Engineer: The target is a PIN domain-containing protein from Cyanophyceae: MLQKVIVDTSVLVASIDQSERHHTWVVQQLEQMEPPLLTCEAVISETWFLLGRVRGAREAFLPYLEQEQLQVVFSLESEIASVLALMKRYESVPASLADAELVRMAELYPRSSVFTLDSDFQIYRKYRDIPIPLIFPSV
The starting nanobody, numbered sequentially, is: QVQLVESGGALVQPGGSLRLSCAASGFTISGLMMRWYRQAPGKEREWVAGMLGVFGYASYEDSVKGRFTISRDDARNTVYLQMNSLKPEDTAVYYCNVFLKGGYWGQGTQVTVSS

The predicted pose of the binder on its target:
């Protein structure tokens, strides 16, 4: 009965970089969640790149991976056809590879929500036409 | 083996102060989300305070903001909850928790605030 939480790059960056607009809200949401949070390698790669601009932030990210706070549960190779179809479908947004992988994860985990600061997730649909349940800040 | 051991609970008068400790073993607390919960008799366990990540970002439930302070000592692998201006409503068993797969809790420590 536990709802799975899928996290994107924006949330991970905001959890570490206190200068992010929604930092406080993200930290408060995380404190009330159940581990592990689910993600994909594309998100890890984006997060690592973006955290390079903030001193000490990459080192602060390592425990998320080392101590099972995040779980990488997605295989791009297994899902390549679906991911490519999603990237084509949302090319005008545009959807990144990470976005397409997260949308596919929302399809693979039907009792899940996507935890994101990216309003583009309000556009994306799972199963072509179903809104993705989001954990997203209200303005 | 992950273990959390709370201590420091006591009987204290309203307006008093108390410091709770949570000693961790089997893992290193730095970089993890450590949380304090409490459970009053007949009530559900409720979140009180948390400390996130290497930088130690603290957050608090509204009713304890300004009165409680979460902190940690990485060298002792211990998390603390400093509780000031205690009220009878703060009476509860206080539990320490770590955000790790598998769900790890301490045994709890009793705090009683009464005249």
């Amino acid at each position: 009965m536990l709802q799975k939480v899928i996290v994107d790059t924006s949330v991970l960056v905001a959890s570490i970089d206190q200068s992010e607009r929604h930092h406080t809200w993200v930290v408060q949401q995380l404190e009330q969640m159940e581990p592990p949070l689910l993600t994909c390698e594309a998100v890890i790669s984006e997060t690592w790149f973006l955290l390079g601009r903030v001193r000490g932030a990459r080192e602060a990210f390592l425990p998320y991976l080392e101590q099972e706070q995040l779980q990488v549960v997605f295989s791009l190779e297994s899902e390549i056809a679906s991911v490519l179809a999603l990237m084509k479908r949302y090319e005008s947004v545009p959807a990144s590879l990470a976005d397409a992988e997260l949308v596919r994860m929302a399809e693979l985990y039907p009792r899940s929500s996507v935890f994101t600061l990216d309003s583009d997730f309000q556009i994306y649909r799972k199963y072509r036409d179903i809104p993705i349940p989001l954990i997203f800040p209200s303005v | 083996q992950v273990q959390l051991v709370e201590s420091g609970g006591a009987l204290v008068q309203p307006g008093g102060s108390l410091r709770l400790s949570c000693a961790a073993s089997g893992f290193t607390i730095s970089g993890l989300m450590m949380r304090w919960y409490r459970q009053a008799p007949g009530k559900e366990r409720e979140w009180v305070a948390g400390m996130l990540g290497v930088f130690g970002y603290a957050s608090y439930e509204d009713s304890v903001k300004g009165r409680f302070t979460i902190s940690r000592d990485d060298a002792r692998n211990t998390v603390y909850l400093q509780m000031n201006s205690l009220k009878p409503e703060d009476t509860a068993v206080y539990y320490c928790n770590v955000f790790l797969k598998g769900g790890y809790w301490g045994q709890g420590t009793q705090v009683t605030v009464s005249s």

Analyst: All structures and outcomes here are computed, and none is measured.

Engineer: Binder Ser59, in CDR2, rests against target Gln28. What does Ser59→Tyr do?

Analyst: It is predicted to destabilize the complex, leaving no reliable binding pose. The ring may be too large for the space beside that helix.

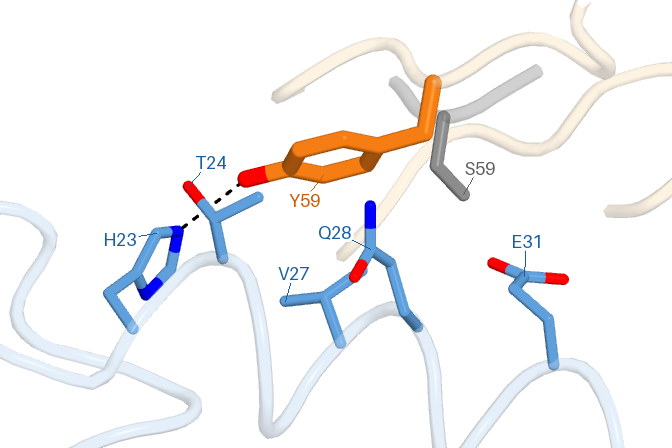
Ser59→Tyr near target Val27, Gln28 and Glu31, with the old side chain gray, the new one orange and target residues blue. Only one of the repeated predictions is pictured each time, with dashes for its possible hydrogen bonds; a bond that most other predictions lack is treated as absent in the text.

Engineer: Binder Tyr57, also in CDR2, hydrogen-bonds to the target's Ile16 backbone and contacts Ile16, Gln18, His23 and Val27. How about Tyr57→Ile?

Analyst: The modelled interface deteriorates, and the pose becomes uncertain. Isoleucine lacks the ring and hydroxyl that probably let tyrosine span this patch.

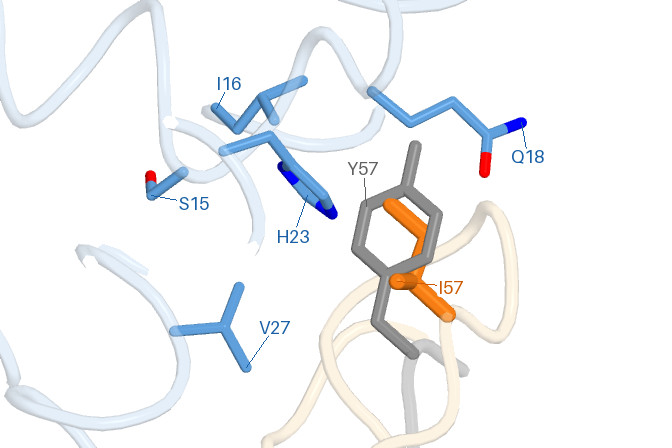
Tyr57→Ile near target Ile16, Gln18, His23 and Val27.

Engineer: The binder's Met33, in CDR1, touches target Leu30 and Glu31. And Met33→Trp?

Analyst: That is predicted to stabilize the complex greatly, so it becomes the parent. Trp33 contacts target Leu30, Leu37, Tyr64 and Gln69, with a backbone hydrogen bond to Gln69. Binder Leu52 gains Leu30 and Glu31, while Met51 loses its backbone bond to Glu31. The indole likely covers hydrophobic surface that methionine leaves open.

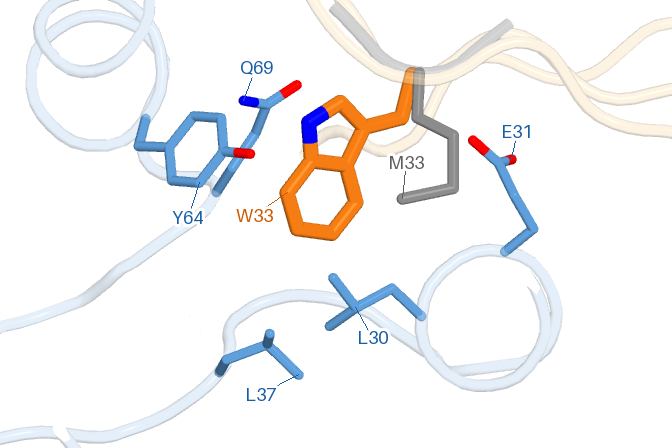
Met33→Trp near target Leu30, Leu37, Tyr64 and Gln69.

Engineer: What about Arg35→Leu/Met51→Lys/Val54→Leu? Binder Arg35, in CDR1, contacts target Glu31 and hydrogen-bonds to the backbones of Glu31 and Met33. In CDR2, Met51 grazes Glu31 and Val54 meets Ala60.

Analyst: This design badly underperforms in silico, with no dependable pose. Leucine cannot make arginine's hydrogen bonds, a plausible cost, but any of the three could be responsible.

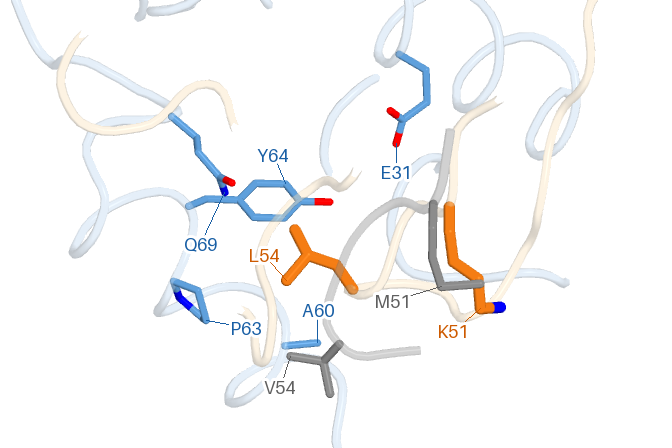
Val54→Leu and Met51→Lys laid onto the parent's pose, near target Glu31 and Ala60.

Engineer: Take Tyr57→Arg/Phe99→Tyr/Leu100→Tyr. Binder Tyr57 holds the Ile16 patch. In CDR3, Phe99 lies against target Met33, Glu34, Pro35, Leu37 and Gln69, and Leu100 against Gln67.

Analyst: The combination is computed to be very unfavorable, and its placement is unresolved. Losing Tyr57 may contribute, though the CDR3 substitutions cannot be judged separately.

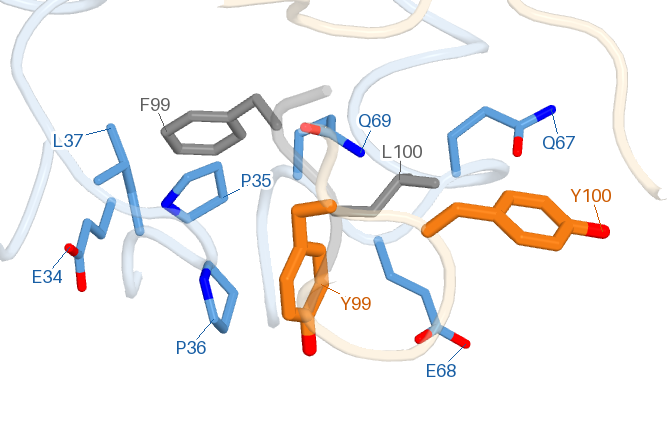
Phe99→Tyr and Leu100→Tyr near target Pro35, Leu37, Gln67 and Gln69.

Engineer: Binder Gly50, in CDR2, only brushes target Glu31. What happens with Gly50→Val?

Analyst: The modelled interface deteriorates sharply, and no clear pose emerges. Perhaps there is no room for a side chain, or the backbone needs glycine's flexibility.

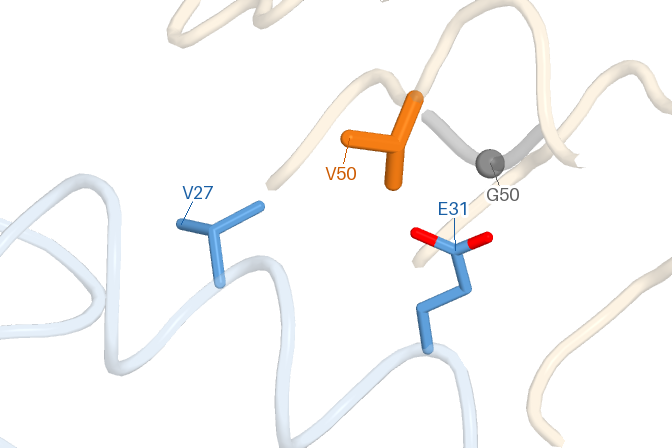
Gly50→Val near target Val27 and Glu31.

Engineer: And Met51→Arg, at the neighboring binder residue that grazes Glu31?

Analyst: It is predicted to be very harmful, leaving the pose in doubt despite the nearby negative charge. The contacts don't explain this. Methionine may support the nanobody's own fold, which would also fit the design containing Lys51.

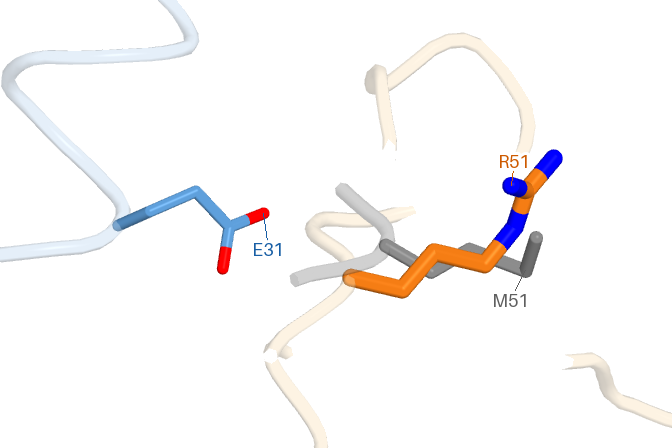
Met51→Arg near target Glu31.

Engineer: How does Gly50→Thr/Tyr57→Ile/Phe99→Leu fare? Those binder residues sit by target Glu31, Ile16 and Pro35, respectively.

Analyst: It is predicted to destabilize the complex severely, with no trustworthy pose. Ile57 is unfavorable alone and threonine is branched like valine, so Leu99 need not be the cause.

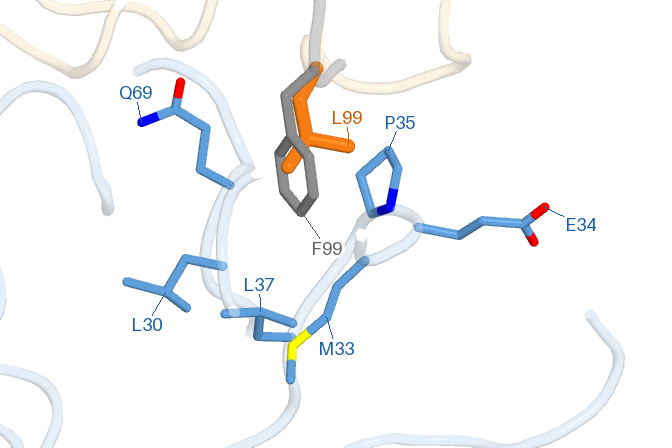
Phe99→Leu laid onto the parent's pose, near target Met33, Pro35, Leu37 and Gln69.

Engineer: What of Gly50→Asp, again at the binder's faint contact with Glu31?

Analyst: That is computed to be strongly unfavorable, and the pose is unsettled. Repulsion from Glu31 is possible, but a need for glycine better fits all three replacements.

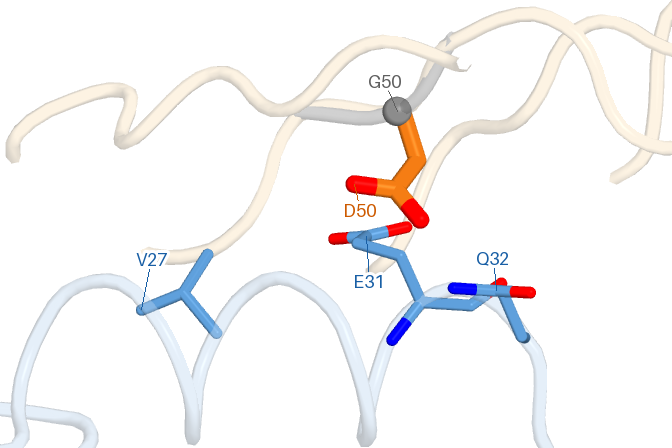
Gly50→Asp laid onto the parent's pose, near target Val27, Glu31 and Gln32.

Engineer: Binder Trp33 contacts target Leu30, Leu37, Tyr64 and Gln69. What does Trp33→Tyr give?

Analyst: The design falls far below the parent in silico and has no convincing pose. Aromaticity is evidently not enough, and the hydroxyl may sit poorly among the leucines.

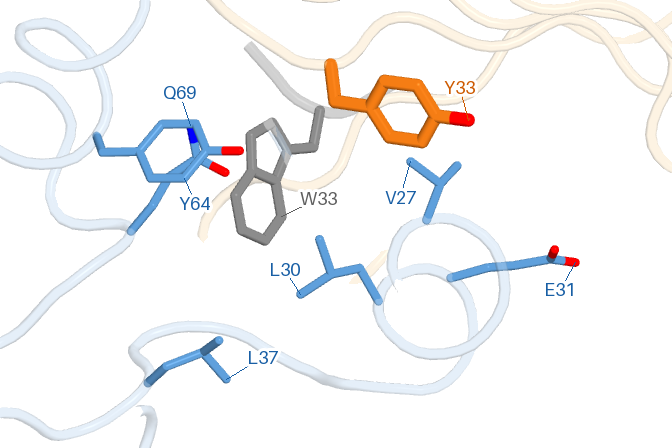
Trp33→Tyr near target Leu30, Leu37, Tyr64 and Gln69.

Engineer: And Tyr57→Ala, where the binder's ring spans target Ile16, Gln18, His23 and Val27?

Analyst: The modelled interface deteriorates greatly, with no secure placement. A methyl group presumably replaces neither the ring's coverage nor its hydrogen bond.

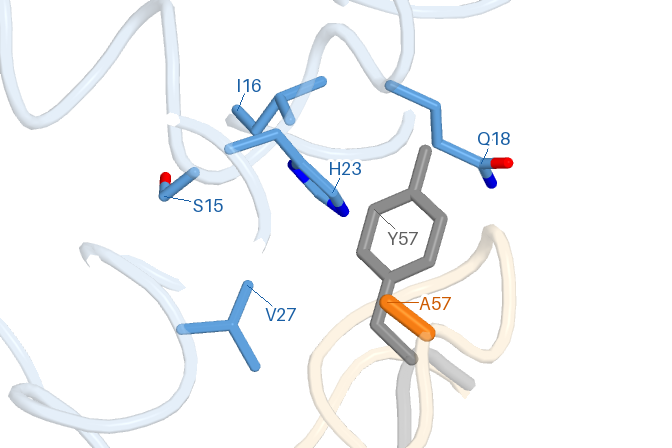
Tyr57→Ala near target Ile16, Gln18, His23 and Val27.

Engineer: Consider Val54→Ile/Tyr57→Ser/Phe99→Trp. Binder Val54 meets target Ala60, Tyr57 the Ile16 patch, and Phe99 the loop around Pro35, plus Gln69.

Analyst: Together they are predicted to be harmless, about level with the parent, which stays. Ile54 keeps Ala60. Ser57 hydrogen-bonds to His23 and touches Val27, but gives up Ile16 and Gln18. Trp99 contacts Pro35, Pro36 and Gln69, hydrogen-bonding to Glu68's backbone and, through its own backbone, to Gln69. Gains and losses may cancel.

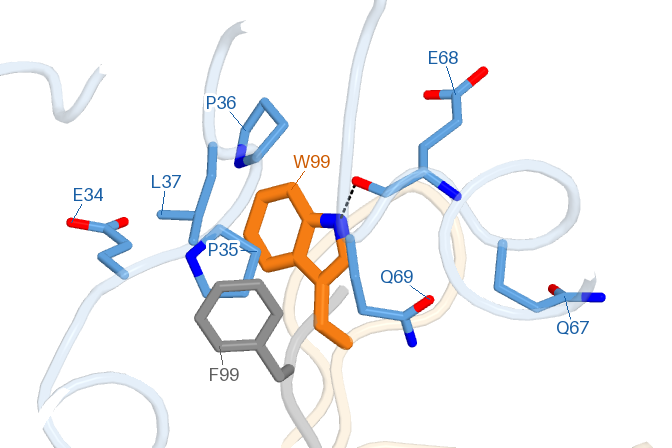
Phe99→Trp near target Pro35, Pro36, Glu68 and Gln69.

Engineer: What about Trp33→Leu/Phe99→Tyr/Leu100→Asp? Binder Trp33 covers target Leu30 and Tyr64, Phe99 lies by Pro35, and Leu100 touches Gln67.

Analyst: This is predicted to be highly harmful, and the pose is indeterminate. Asp100 brings negative charge near the target's Glu68, and Tyr99 appears in another unfavorable design, but neither is isolated.

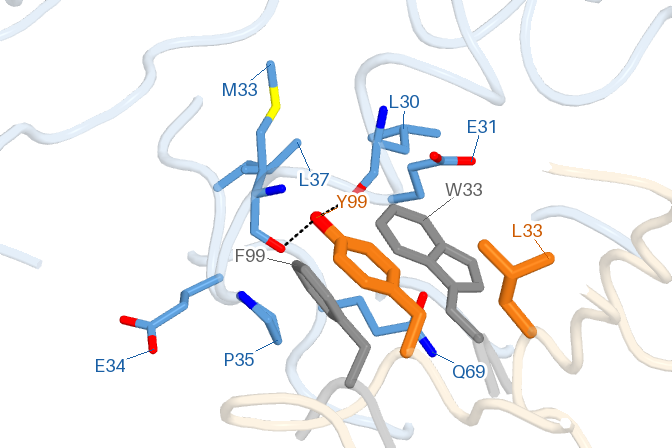
Phe99→Tyr and Trp33→Leu near target Leu30, Pro35, Leu37 and Gln69.

Engineer: And Phe99→Trp alone, replacing the binder ring against target Met33, Glu34, Pro35, Leu37 and Gln69?

Analyst: The modelled interface improves, making this the parent. Trp99 again meets Pro35 and Pro36 and bonds to Glu68's backbone and Gln69, while Trp33 loses its Gln69 bond and gains Pro35. Binder Arg35 adds a salt bridge to Glu31 and a bond to Leu30's backbone. The indole probably suits the prolines while offering a donor that phenylalanine lacks. This also suggests that Ile54 and Ser57 together offset its benefit earlier.

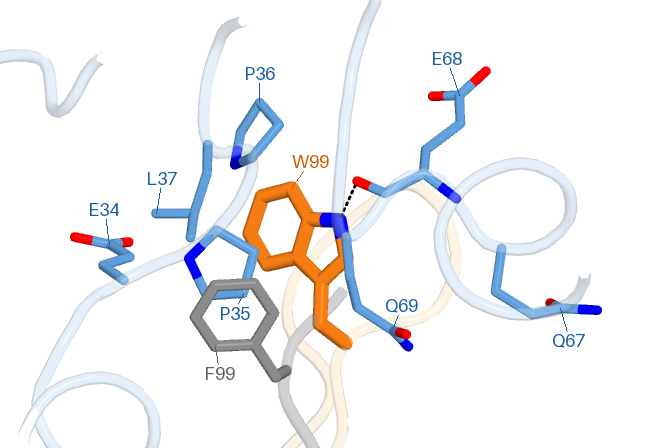
Phe99→Trp near target Pro35, Pro36, Glu68 and Gln69.

Engineer: How about Leu32→Gln/Ala58→Thr/Gly102→Arg? Binder Leu32, in CDR1, contacts target Gln67, Ala58 in CDR2 skims Val27, and Gly102 in CDR3 has no stable partner.

Analyst: The set is computed to be favorable, and all three carry forward. Binder Gln32 lightly touches Gln67 and Gln69, Thr58 skims Val27 and Glu31, Arg102 has no lasting contact, and Trp33 loses Pro35. These contacts don't explain the gain, though Arg102 might complement the acidic target surface from a distance.

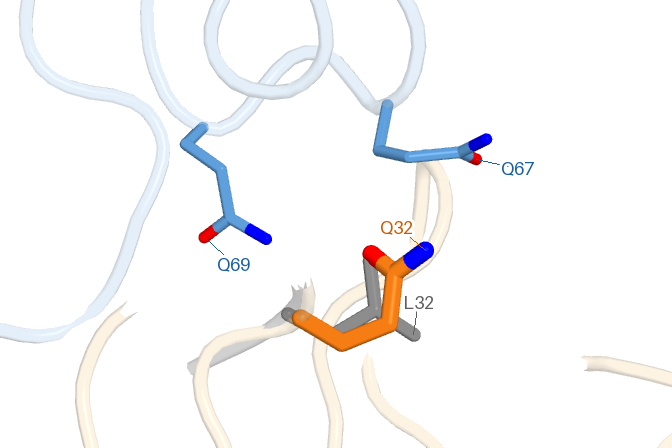
Leu32→Gln near target Gln67 and Gln69.

Engineer: Take Val54→Ile/Tyr57→His/Thr58→Ser. Binder Val54 meets target Ala60, Tyr57 bonds to Ile16, and Thr58 skims Val27 and Glu31.

Analyst: It underperforms in silico by a wide margin. Ile54 keeps Ala60, Ser58 only grazes Glu31, and His57 retains just His23 and Val27. Binder Leu52 loses Leu30, although Trp99 gains a bond to Gln67's backbone. Histidine's shorter reach is a likely contributor, without being isolated.

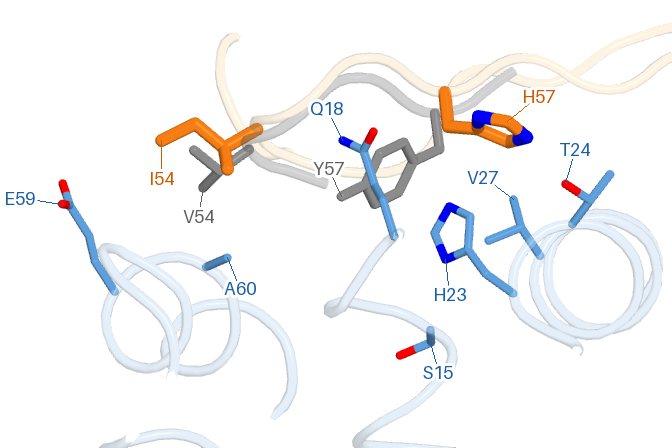
Tyr57→His and Val54→Ile near target His23, Val27 and Ala60.

Engineer: What does Phe55→Ile/Tyr57→Asn/Trp99→His do? Binder Phe55, in CDR2, contacts target Ile16 and Ala60, Tyr57 bonds to Ile16, and Trp99 links the prolines with Glu68 and Gln69.

Analyst: A large destabilization is predicted, with no well-defined pose. Three large aromatics shrink at once, probably removing too much contact surface.

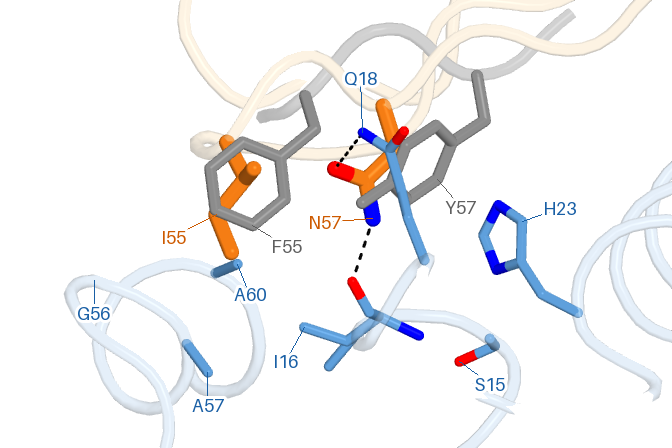
Tyr57→Asn and Phe55→Ile near target Ile16, His23 and Ala60.

Engineer: And Trp33→Leu/Leu100→Asn/Gly103→Ser? Binder Trp33 now contacts target Leu30, Tyr64 and Gln69, Leu100 touches Gln67, and Gly103 in CDR3 has no regular contact.

Analyst: This is predicted to be helpful, and all three are kept. Leu33 meets Glu31, Pro35 and Gln69, Asn100 brushes Gln67, and Ser103 brushes Glu34. Binder Arg35 forms a salt bridge with Glu34 but loses its Leu30 bond. Trp99 gains contact with Glu68 and a bond to Gln67's backbone, losing its Gln69 bond. Leu33 also appears in an unfavorable design with Tyr99 and Asp100, so its fit probably depends on its neighbors, and no single substitution earns the credit.

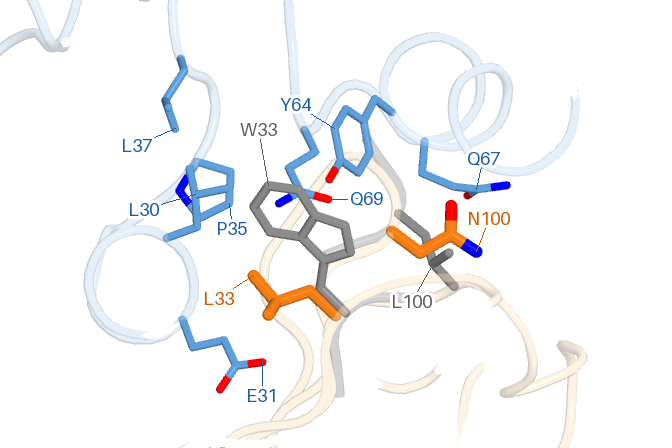
Trp33→Leu and Leu100→Asn near target Glu31, Pro35, Gln67 and Gln69.

Engineer: Which design is best overall?

Analyst: That one, which far outperforms the start in silico and has a confidently modelled interface. It carries Leu32→Gln/Met33→Leu/Ala58→Thr/Phe99→Trp/Leu100→Asn/Gly102→Arg/Gly103→Ser.
Its sequence is: QVQLVESGGALVQPGGSLRLSCAASGFTISGQLMRWYRQAPGKEREWVAGMLGVFGYTSYEDSVKGRFTISRDDARNTVYLQMNSLKPEDTAVYYCNVWNKRSYWGQGTQVTVSS

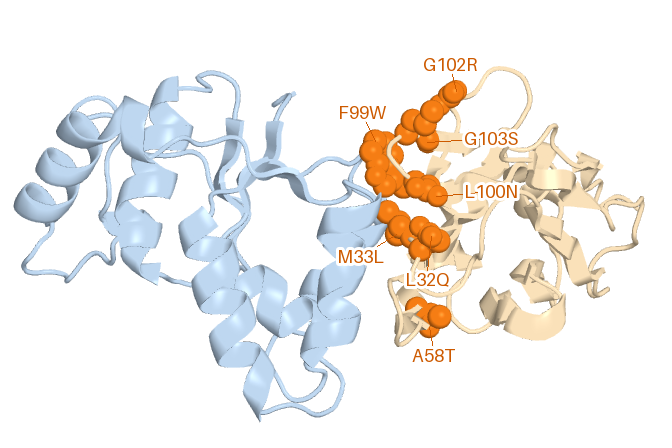
The final complex, with the target pale blue, the binder pale orange and side chains that differ from the start as orange spheres.

Engineer: What does this target want from a binder?

Analyst: The predictions favor an aromatic anchor on each side. Binder Tyr57 spans the target's Ile16, Gln18, His23 and Val27, and Trp99 lies against Pro35 and Pro36 while bonding to the Gln67 and Glu68 backbones. Between them, Arg35 pairs with Glu34, and Trp47, Leu52 and Ser59 surround Glu31. Hydrophobic Val54 and Phe55 cover Ala60. Binder position 33 favors a hydrophobic side chain matched to its neighbors: tryptophan alongside Phe99, or leucine in the final combination with Trp99. Neutral polar residues are accepted at 32, 58, 100 and 103.

The predictions argue against replacing the binder's Gly50 or Tyr57, placing a positive charge at 51, or putting tyrosine at 33 or 59.